# Nanobody mutations at the surface of a CBS domain protein

The target is a CBS domain-containing protein from Gammaproteobacteria.

Target sequence: MKRTARDILKEKGGHMVTISSEATVYQAVKIMTQNRVGSIVVVDEGRIVGIWTERDLMYRVIDEGFNPKTELIGHTMTKTLISANVNDQAFQLYDKFLGRRIRHLLIEEDGEYVGILSVGDVMRANLQQRAEEYKDLNEMVSLEYYENWKVQHDGALR

Starting nanobody: QLQLVETGGGLVKPGGSLRLSCVVSGFTGSRYLMAWVRQAPGKELEWVSSINRRGGNGYYEDSVKGRFTISTDNAKNTLYLQMSSLKPEDTAVYYCARALGIFTVSGLHHWGQGTQVTVSS

Computed backbone of the complex, before any changes:
Amino acid sequence: MKRTARDILKEKGGHMVTISSEATVYQAVKIMTQNRVGSIVVVDEGRIVGIWTERDLMYRVIDEGFNPKTELIGHTMTKTLISANVNDQAFQLYDKFLGRRIRHLLIEEDGEYVGILSVGDVMRANLQQRAEEYKDLNEMVSLEYYENWKVQHDGALR
Amino acid sequence: QLQLVETGGGLVKPGGSLRLSCVVSGFTGSRYLMAWVRQAPGKELEWVSSINRRGGNGYYEDSVKGRFTISTDNAKNTLYLQMSSLKPEDTAVYYCARALGIFTVSGLHHWGQGTQVTVSS
Repeated sequence: MKRTARDILKEKGGHMVTISSEATVYQAVKIMTQNRVGSIVVVDEGRIVGIWTERDLMYRVIDEGFNPKTELIGHTMTKTLISANVNDQAFQLYDKFLGRRIRHLLIEEDGEYVGILSVGDVMRANLQQRAEEYKDLNEMVSLEYYENWKVQHDGALR
Repeated sequence: QLQLVETGGGLVKPGGSLRLSCVVSGFTGSRYLMAWVRQAPGKELEWVSSINRRGGNGYYEDSVKGRFTISTDNAKNTLYLQMSSLKPEDTAVYYCARALGIFTVSGLHHWGQGTQVTVSS
């Protein structure tokens, strides 16, 4: 069946990886590497204030004077927080990823952020759904399915 | 300042019930997600349940679904966890906390002192 953002958040599970806007790029990369994540949620005073990603590093790494041990996350993070609803389906999530050219979405429920999803998270959920559909297709070649197919094709000769 | 005070823990026999309470003070905004987490002896913190106080939607870890109910009384700024059909595996210190997401412990920034729940014969 069609998965919603809520379903994908449940399947993703795990820990939300966070950091302060006052942390350095070095500290963020260390945490991201240790947790094997490509993004980190920037939180100040218990509020999500931004998202910082591997892509943000890529855009800065060749800048003259860039030093990951002194550059603050708050200076380079993405502050424009694009969101989707917890009830949005994968199609609607893809529309936002492609239309806004972003790789991460905050997920809202009743005006409150309840999680974050990446393009990879949604793609992973779609791959699992397609694997389940493949399993269901194999079950459709059961005796009952074959016999229904046989009856219908005999009638379709009309 | 955000303050969270948990109460309601205690010793109970398997199959019993407890209701945990968490009084929340210092929040001025209407938008936030609250959670119950627990830590059994020698184990890592485990997410138990979350609630979006605005809409009242509760979320549960699979092992407690159907046995635990999270709820709020927004007028009293109080979060509840009604626990029933308790099992020895539920023995832990239970904390309430502000959460940044459902299904996760790693976005918790403000914790209470915790309340001990012991399920034993």

The site on the target spans a helix (R6, L9, K10), a loop from G13 to M16, strand residues including T18, V41, V43, V114 and G115, a loop at G46, and an acidic stretch from E109 to E112. Numbering runs sequentially along each chain, without an antibody scheme.

All structures, and all verdicts on how a mutation affects binding, are computed rather than measured. Each candidate mutates the best nanobody so far, called the template.

## 1. What do G101F and H109Y in CDR3 do together?

Result: Predicted affinity increases greatly, and both mutations enter the template. Binder G101 only grazes target M16, V114 and G115, whereas phenylalanine rests against all three, plus T18 and V41. Binder Y109 reaches target G46, where histidine has no steady contact. Covering a hydrophobic patch plausibly helps, though this candidate cannot separate the two mutations.

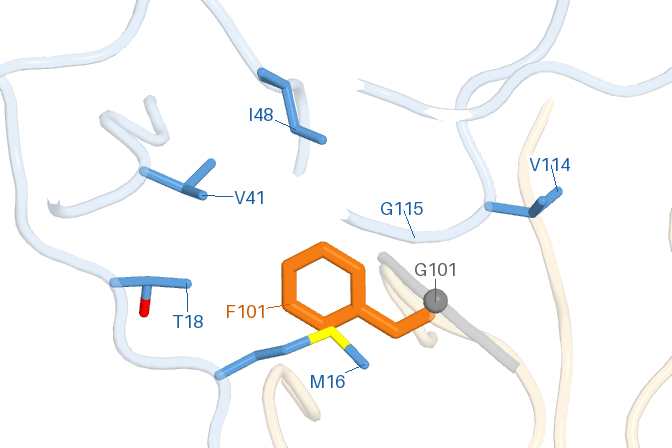
G101F near target M16, T18, V41 and V114, with the old side chain gray, the new one orange and target residues blue. These views use one predicted model apiece and draw its polar contacts as dashes; a bond that most other predictions lack is treated as absent in the text.

## 2. How does R31K in CDR1 fare?

Result: The predicted effect is negative, so R31 stays. The arginine forms a salt bridge with target E112 and a hydrogen bond to the target G111 backbone, while lysine merely brushes E112. Positive charge alone seems insufficient without arginine's reach and branched end.

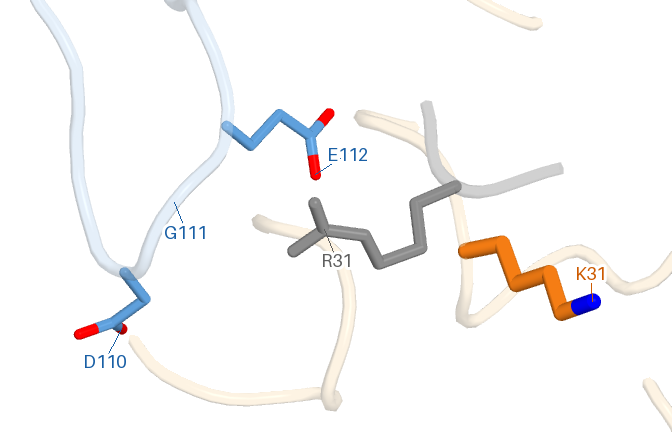
R31K beside target D110, G111 and E112.

## 3. What follows from T104S with Y109H in CDR3?

Result: Predicted affinity decreases, and neither mutation is kept. Serine settles against target G14, which threonine only skims, and histidine meets target G46 as tyrosine does. These contacts do not explain the decline or show which mutation causes it.

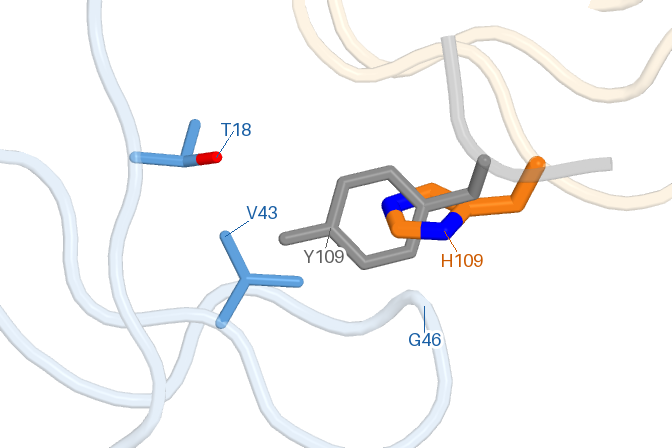
Y109H with target T18, V43 and G46.

## 4. What does Y59W do in CDR2?

Result: This candidate has lower predicted affinity and is set aside. Binder Y59 lies against target R6 and E109 and hydrogen-bonds to both. Tryptophan adds contact with target V86 but loses the bond to R6, and binder I102 and F103 lose contacts with the target helix. Tyrosine's hydroxyl may be better suited to linking the two charged residues.

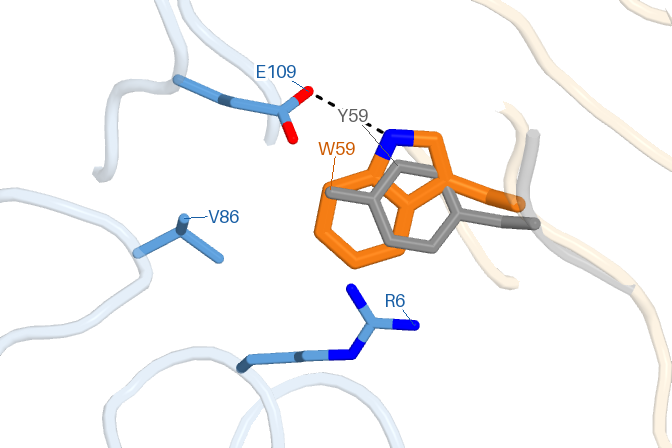
Y59W among target R6, V86 and E109.

## 5. How does T104I in CDR3 compare?

Result: Its predicted effect is negative, leaving the template unchanged. Threonine sits loosely by target G13, G14 and M16, while isoleucine presses on G13. Elsewhere, binder R31 loses its salt bridge to target E112. That loss may contribute, but the local contacts offer no clear cause.

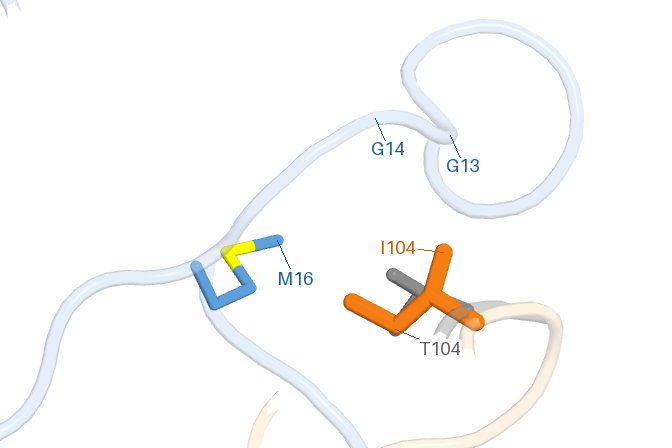
T104I next to target G13, G14 and M16.

## 6. What happens with F101W in CDR3?

Result: Predicted affinity is about the same, and the template keeps F101. Tryptophan retains target V41 and G115 but exchanges M16, T18 and V114 for I48, L106 and I116. One set of largely hydrophobic contacts apparently substitutes for another.

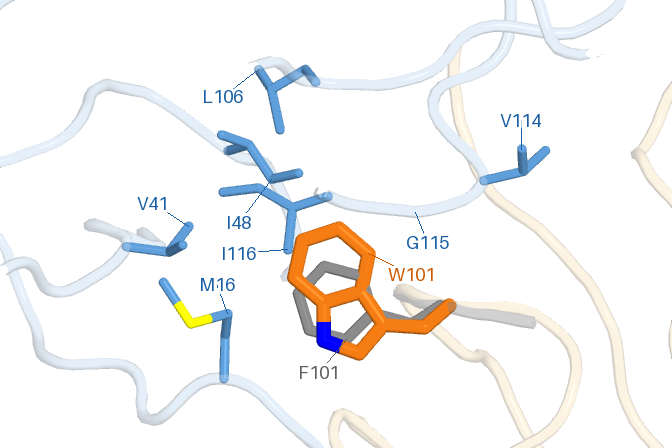
F101W amid target M16, V41, I48, L106, V114 and I116.

## 7. What is the effect of R54K in CDR2?

Result: The predicted effect is neutral, so R54 remains. Arginine leans on target D110, whereas lysine hydrogen-bonds to that residue's backbone. Either long, positive side chain seems acceptable beside this acidic loop.

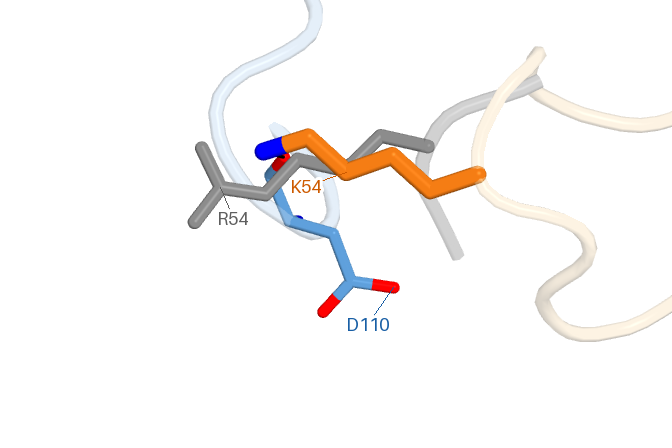
R54K alongside target D110.

## 8. How do Y59F in CDR2 and F101L in CDR3 combine?

Result: Predicted affinity falls sharply, and the template stands. The candidate cannot be placed reliably on the target, so its contacts are unknown. Y59F removes the hydroxyl that bonds to target R6 and E109, and F101L puts a smaller side chain where a ring covered the hydrophobic patch. Either or both could be responsible.

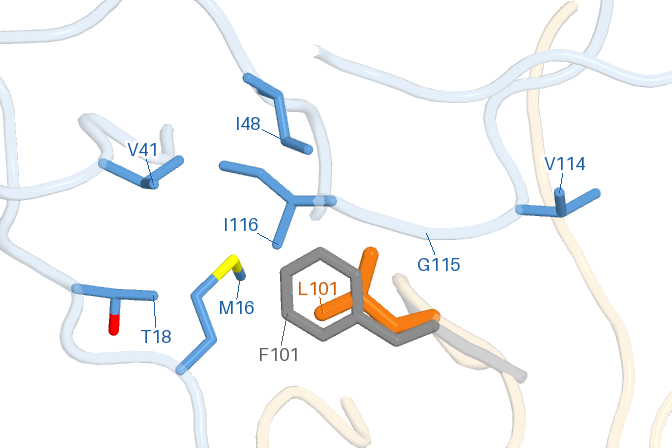
F101L with target M16, T18, V41 and V114.

## 9. What does F103G do in CDR3?

Result: The predicted effect is strongly negative, and F103 is retained. Its ring lies across target R6, L9 and K10, while glycine offers only a backbone hydrogen bond to target G14. The salt bridge from binder D62 to target K10 also disappears. The ring probably suits this helix because leucine and the stems of arginine and lysine form a nonpolar surface.

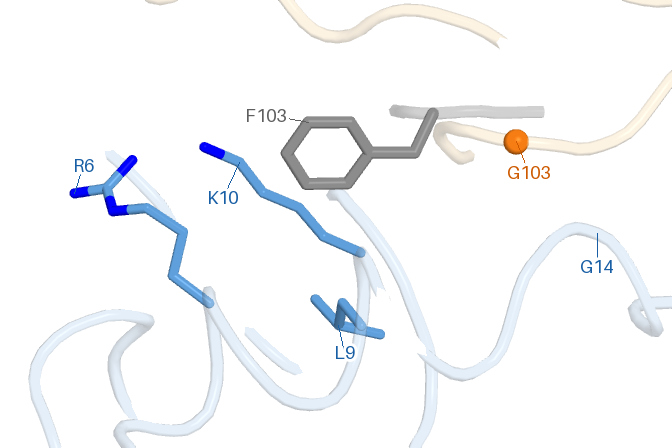
F103G near target R6, L9, K10 and G14.

## 10. What does Y32G do in CDR1?

Result: Predicted affinity increases, making this candidate the template. Both residues hydrogen-bond to target E112 through their own backbone, so that bond needs no ring. Binder N52 gains a hydrogen bond to target E109, and binder N57 and R54 settle against target E109 and E112 respectively, although binder I102 leaves target L9. Removing the ring may let CDR2 fit the acidic stretch more closely.

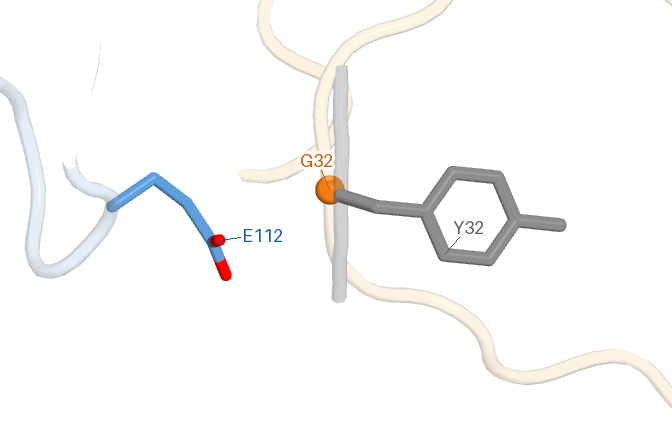
Y32G beside target E112.

## 11. How does L100K in CDR3 fare?

Result: A large decrease in predicted affinity keeps L100 in place. Lysine preserves leucine's contact with target V43 and adds target G46, including a hydrogen bond to its backbone. The cost of placing a charge against hydrophobic valine may outweigh these additions.

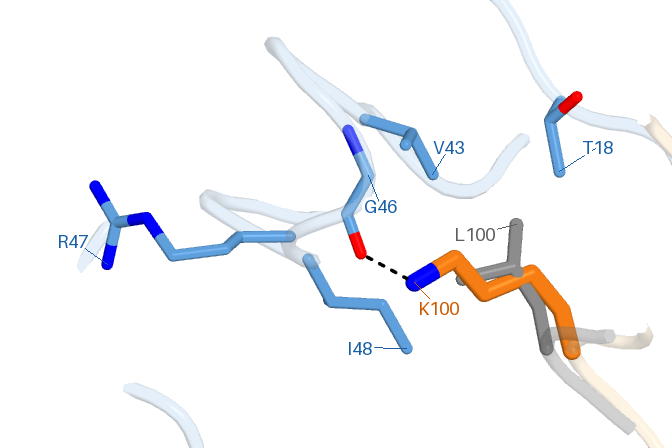
L100K among target V43, G46, R47 and I48.

## 12. What comes of F101Y in CDR3?

Result: The mutation has a strongly negative predicted effect and is dropped. Tyrosine still meets target M16 and G115 but loses phenylalanine's contacts with T18, V41 and V114. Since the larger tryptophan is tolerated on an earlier template, the likely problem is a poorly accommodated hydroxyl rather than bulk alone.

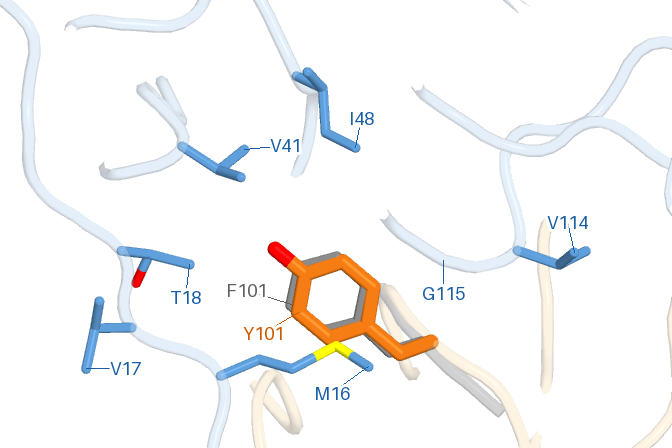
F101Y facing target M16, T18, V41, V114 and G115.

## 13. How does F101G in CDR3 compare?

Result: Predicted affinity decreases steeply, so F101 stays. Glycine loses target T18 and V41 and scarcely reaches M16, V114 and G115. This reversal isolates one of the first candidate's mutations and supports a major role for the ring, presumably in burying the patch.

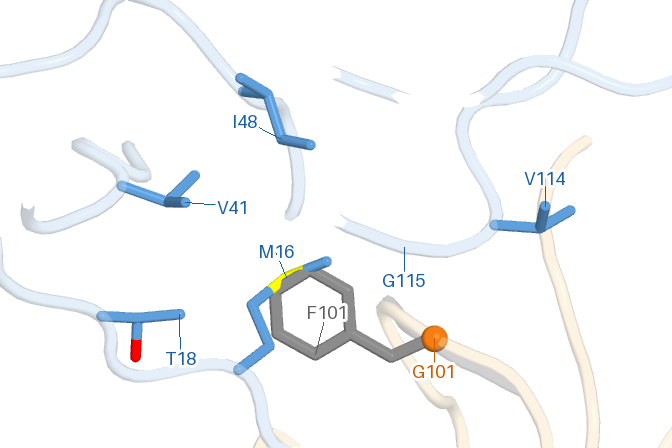
F101G with target M16, T18, V41, V114 and G115.

## 14. What do Y59I in CDR2 and Y109T in CDR3 do together?

Result: Their predicted effect is strongly negative, and neither is carried forward. Isoleucine loses tyrosine's hydrogen bonds to target R6 and E109, and threonine hardly reaches target G46. Binder N52 and N57 also lose hydrogen bonds to target E109. Disruption of this polar network is a plausible cause, though each mutation's share is unknown.

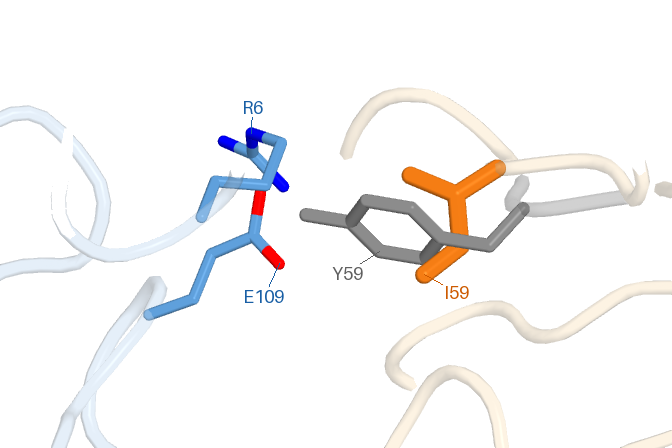
Y59I near target R6 and E109.

## 15. What happens with N57R in CDR2?

Result: Predicted affinity holds roughly steady, and the template keeps N57. Arginine stays against target E109 but gives up asparagine's hydrogen bonds to E109 and D110, and approaches the like-charged target R6. Attraction to the acidic stretch might compensate, but the contacts alone do not explain the tie.

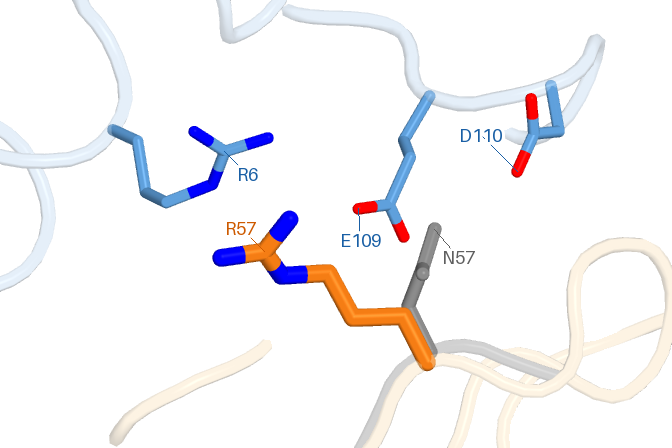
N57R beside target R6, E109 and D110.

## 16. How do L33I in CDR1 and I102F in CDR3 combine?

Result: Predicted affinity is much lower, so the template is unchanged. Both positions still touch target V114, and binder F102 keeps the backbone hydrogen bond to it while also reaching target E109. Binder N57 no longer rests against that glutamate. The ring may crowd the polar network, but the contacts do not clearly account for so large a drop, and neither mutation is tested alone.

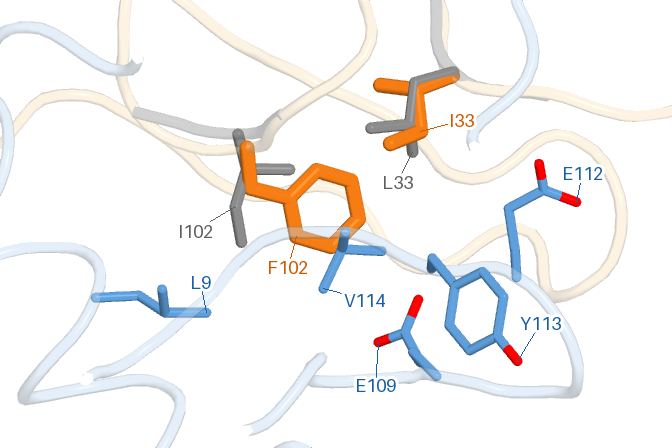
I102F and L33I with target L9, E109, E112 and V114.

## The overall best design

Candidate 10 ranks highest. It carries Y32G, G101F and H109Y, with a confidently modelled interface and far higher predicted affinity than the start.

Final nanobody: QLQLVETGGGLVKPGGSLRLSCVVSGFTGSRGLMAWVRQAPGKELEWVSSINRRGGNGYYEDSVKGRFTISTDNAKNTLYLQMSSLKPEDTAVYYCARALFIFTVSGLYHWGQGTQVTVSS

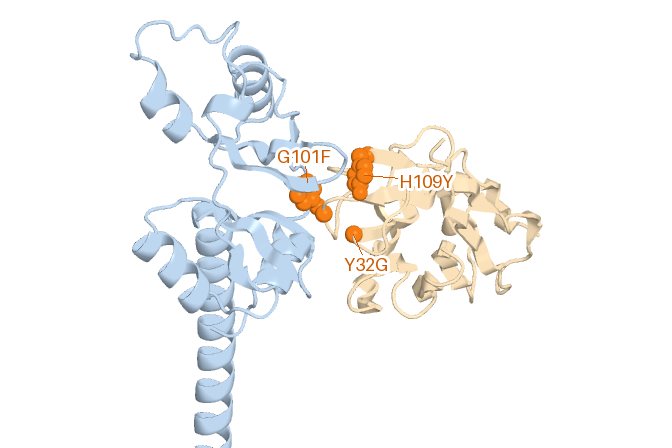
The whole final complex, with the target pale blue, the binder pale orange and Y32G, G101F and H109Y as orange spheres.

## What does this target want from a binder?

The predictions favor hydrophobic CDR3 side chains: phenylalanine or tryptophan at binder position 101 on the patch around target V41, binder F103 against the helix, and binder L100 against target V43. Binder I102 pairs its backbone with target V114. Binder Y109 meets target G46, though its contribution is never isolated.

Around the acidic stretch, they favor specific polar partners: binder Y59 linking target R6 and E109, and binder R31 engaging target G111 and E112. Glycine is preferred to tyrosine at binder position 32, while position 54 tolerates lysine and 57 tolerates arginine.

In the binder, the predictions argue against glycine at 101 or 103, tyrosine at 101, lysine at 31 or 100, tryptophan at 59 and isoleucine at 104, even where the mutation adds a contact.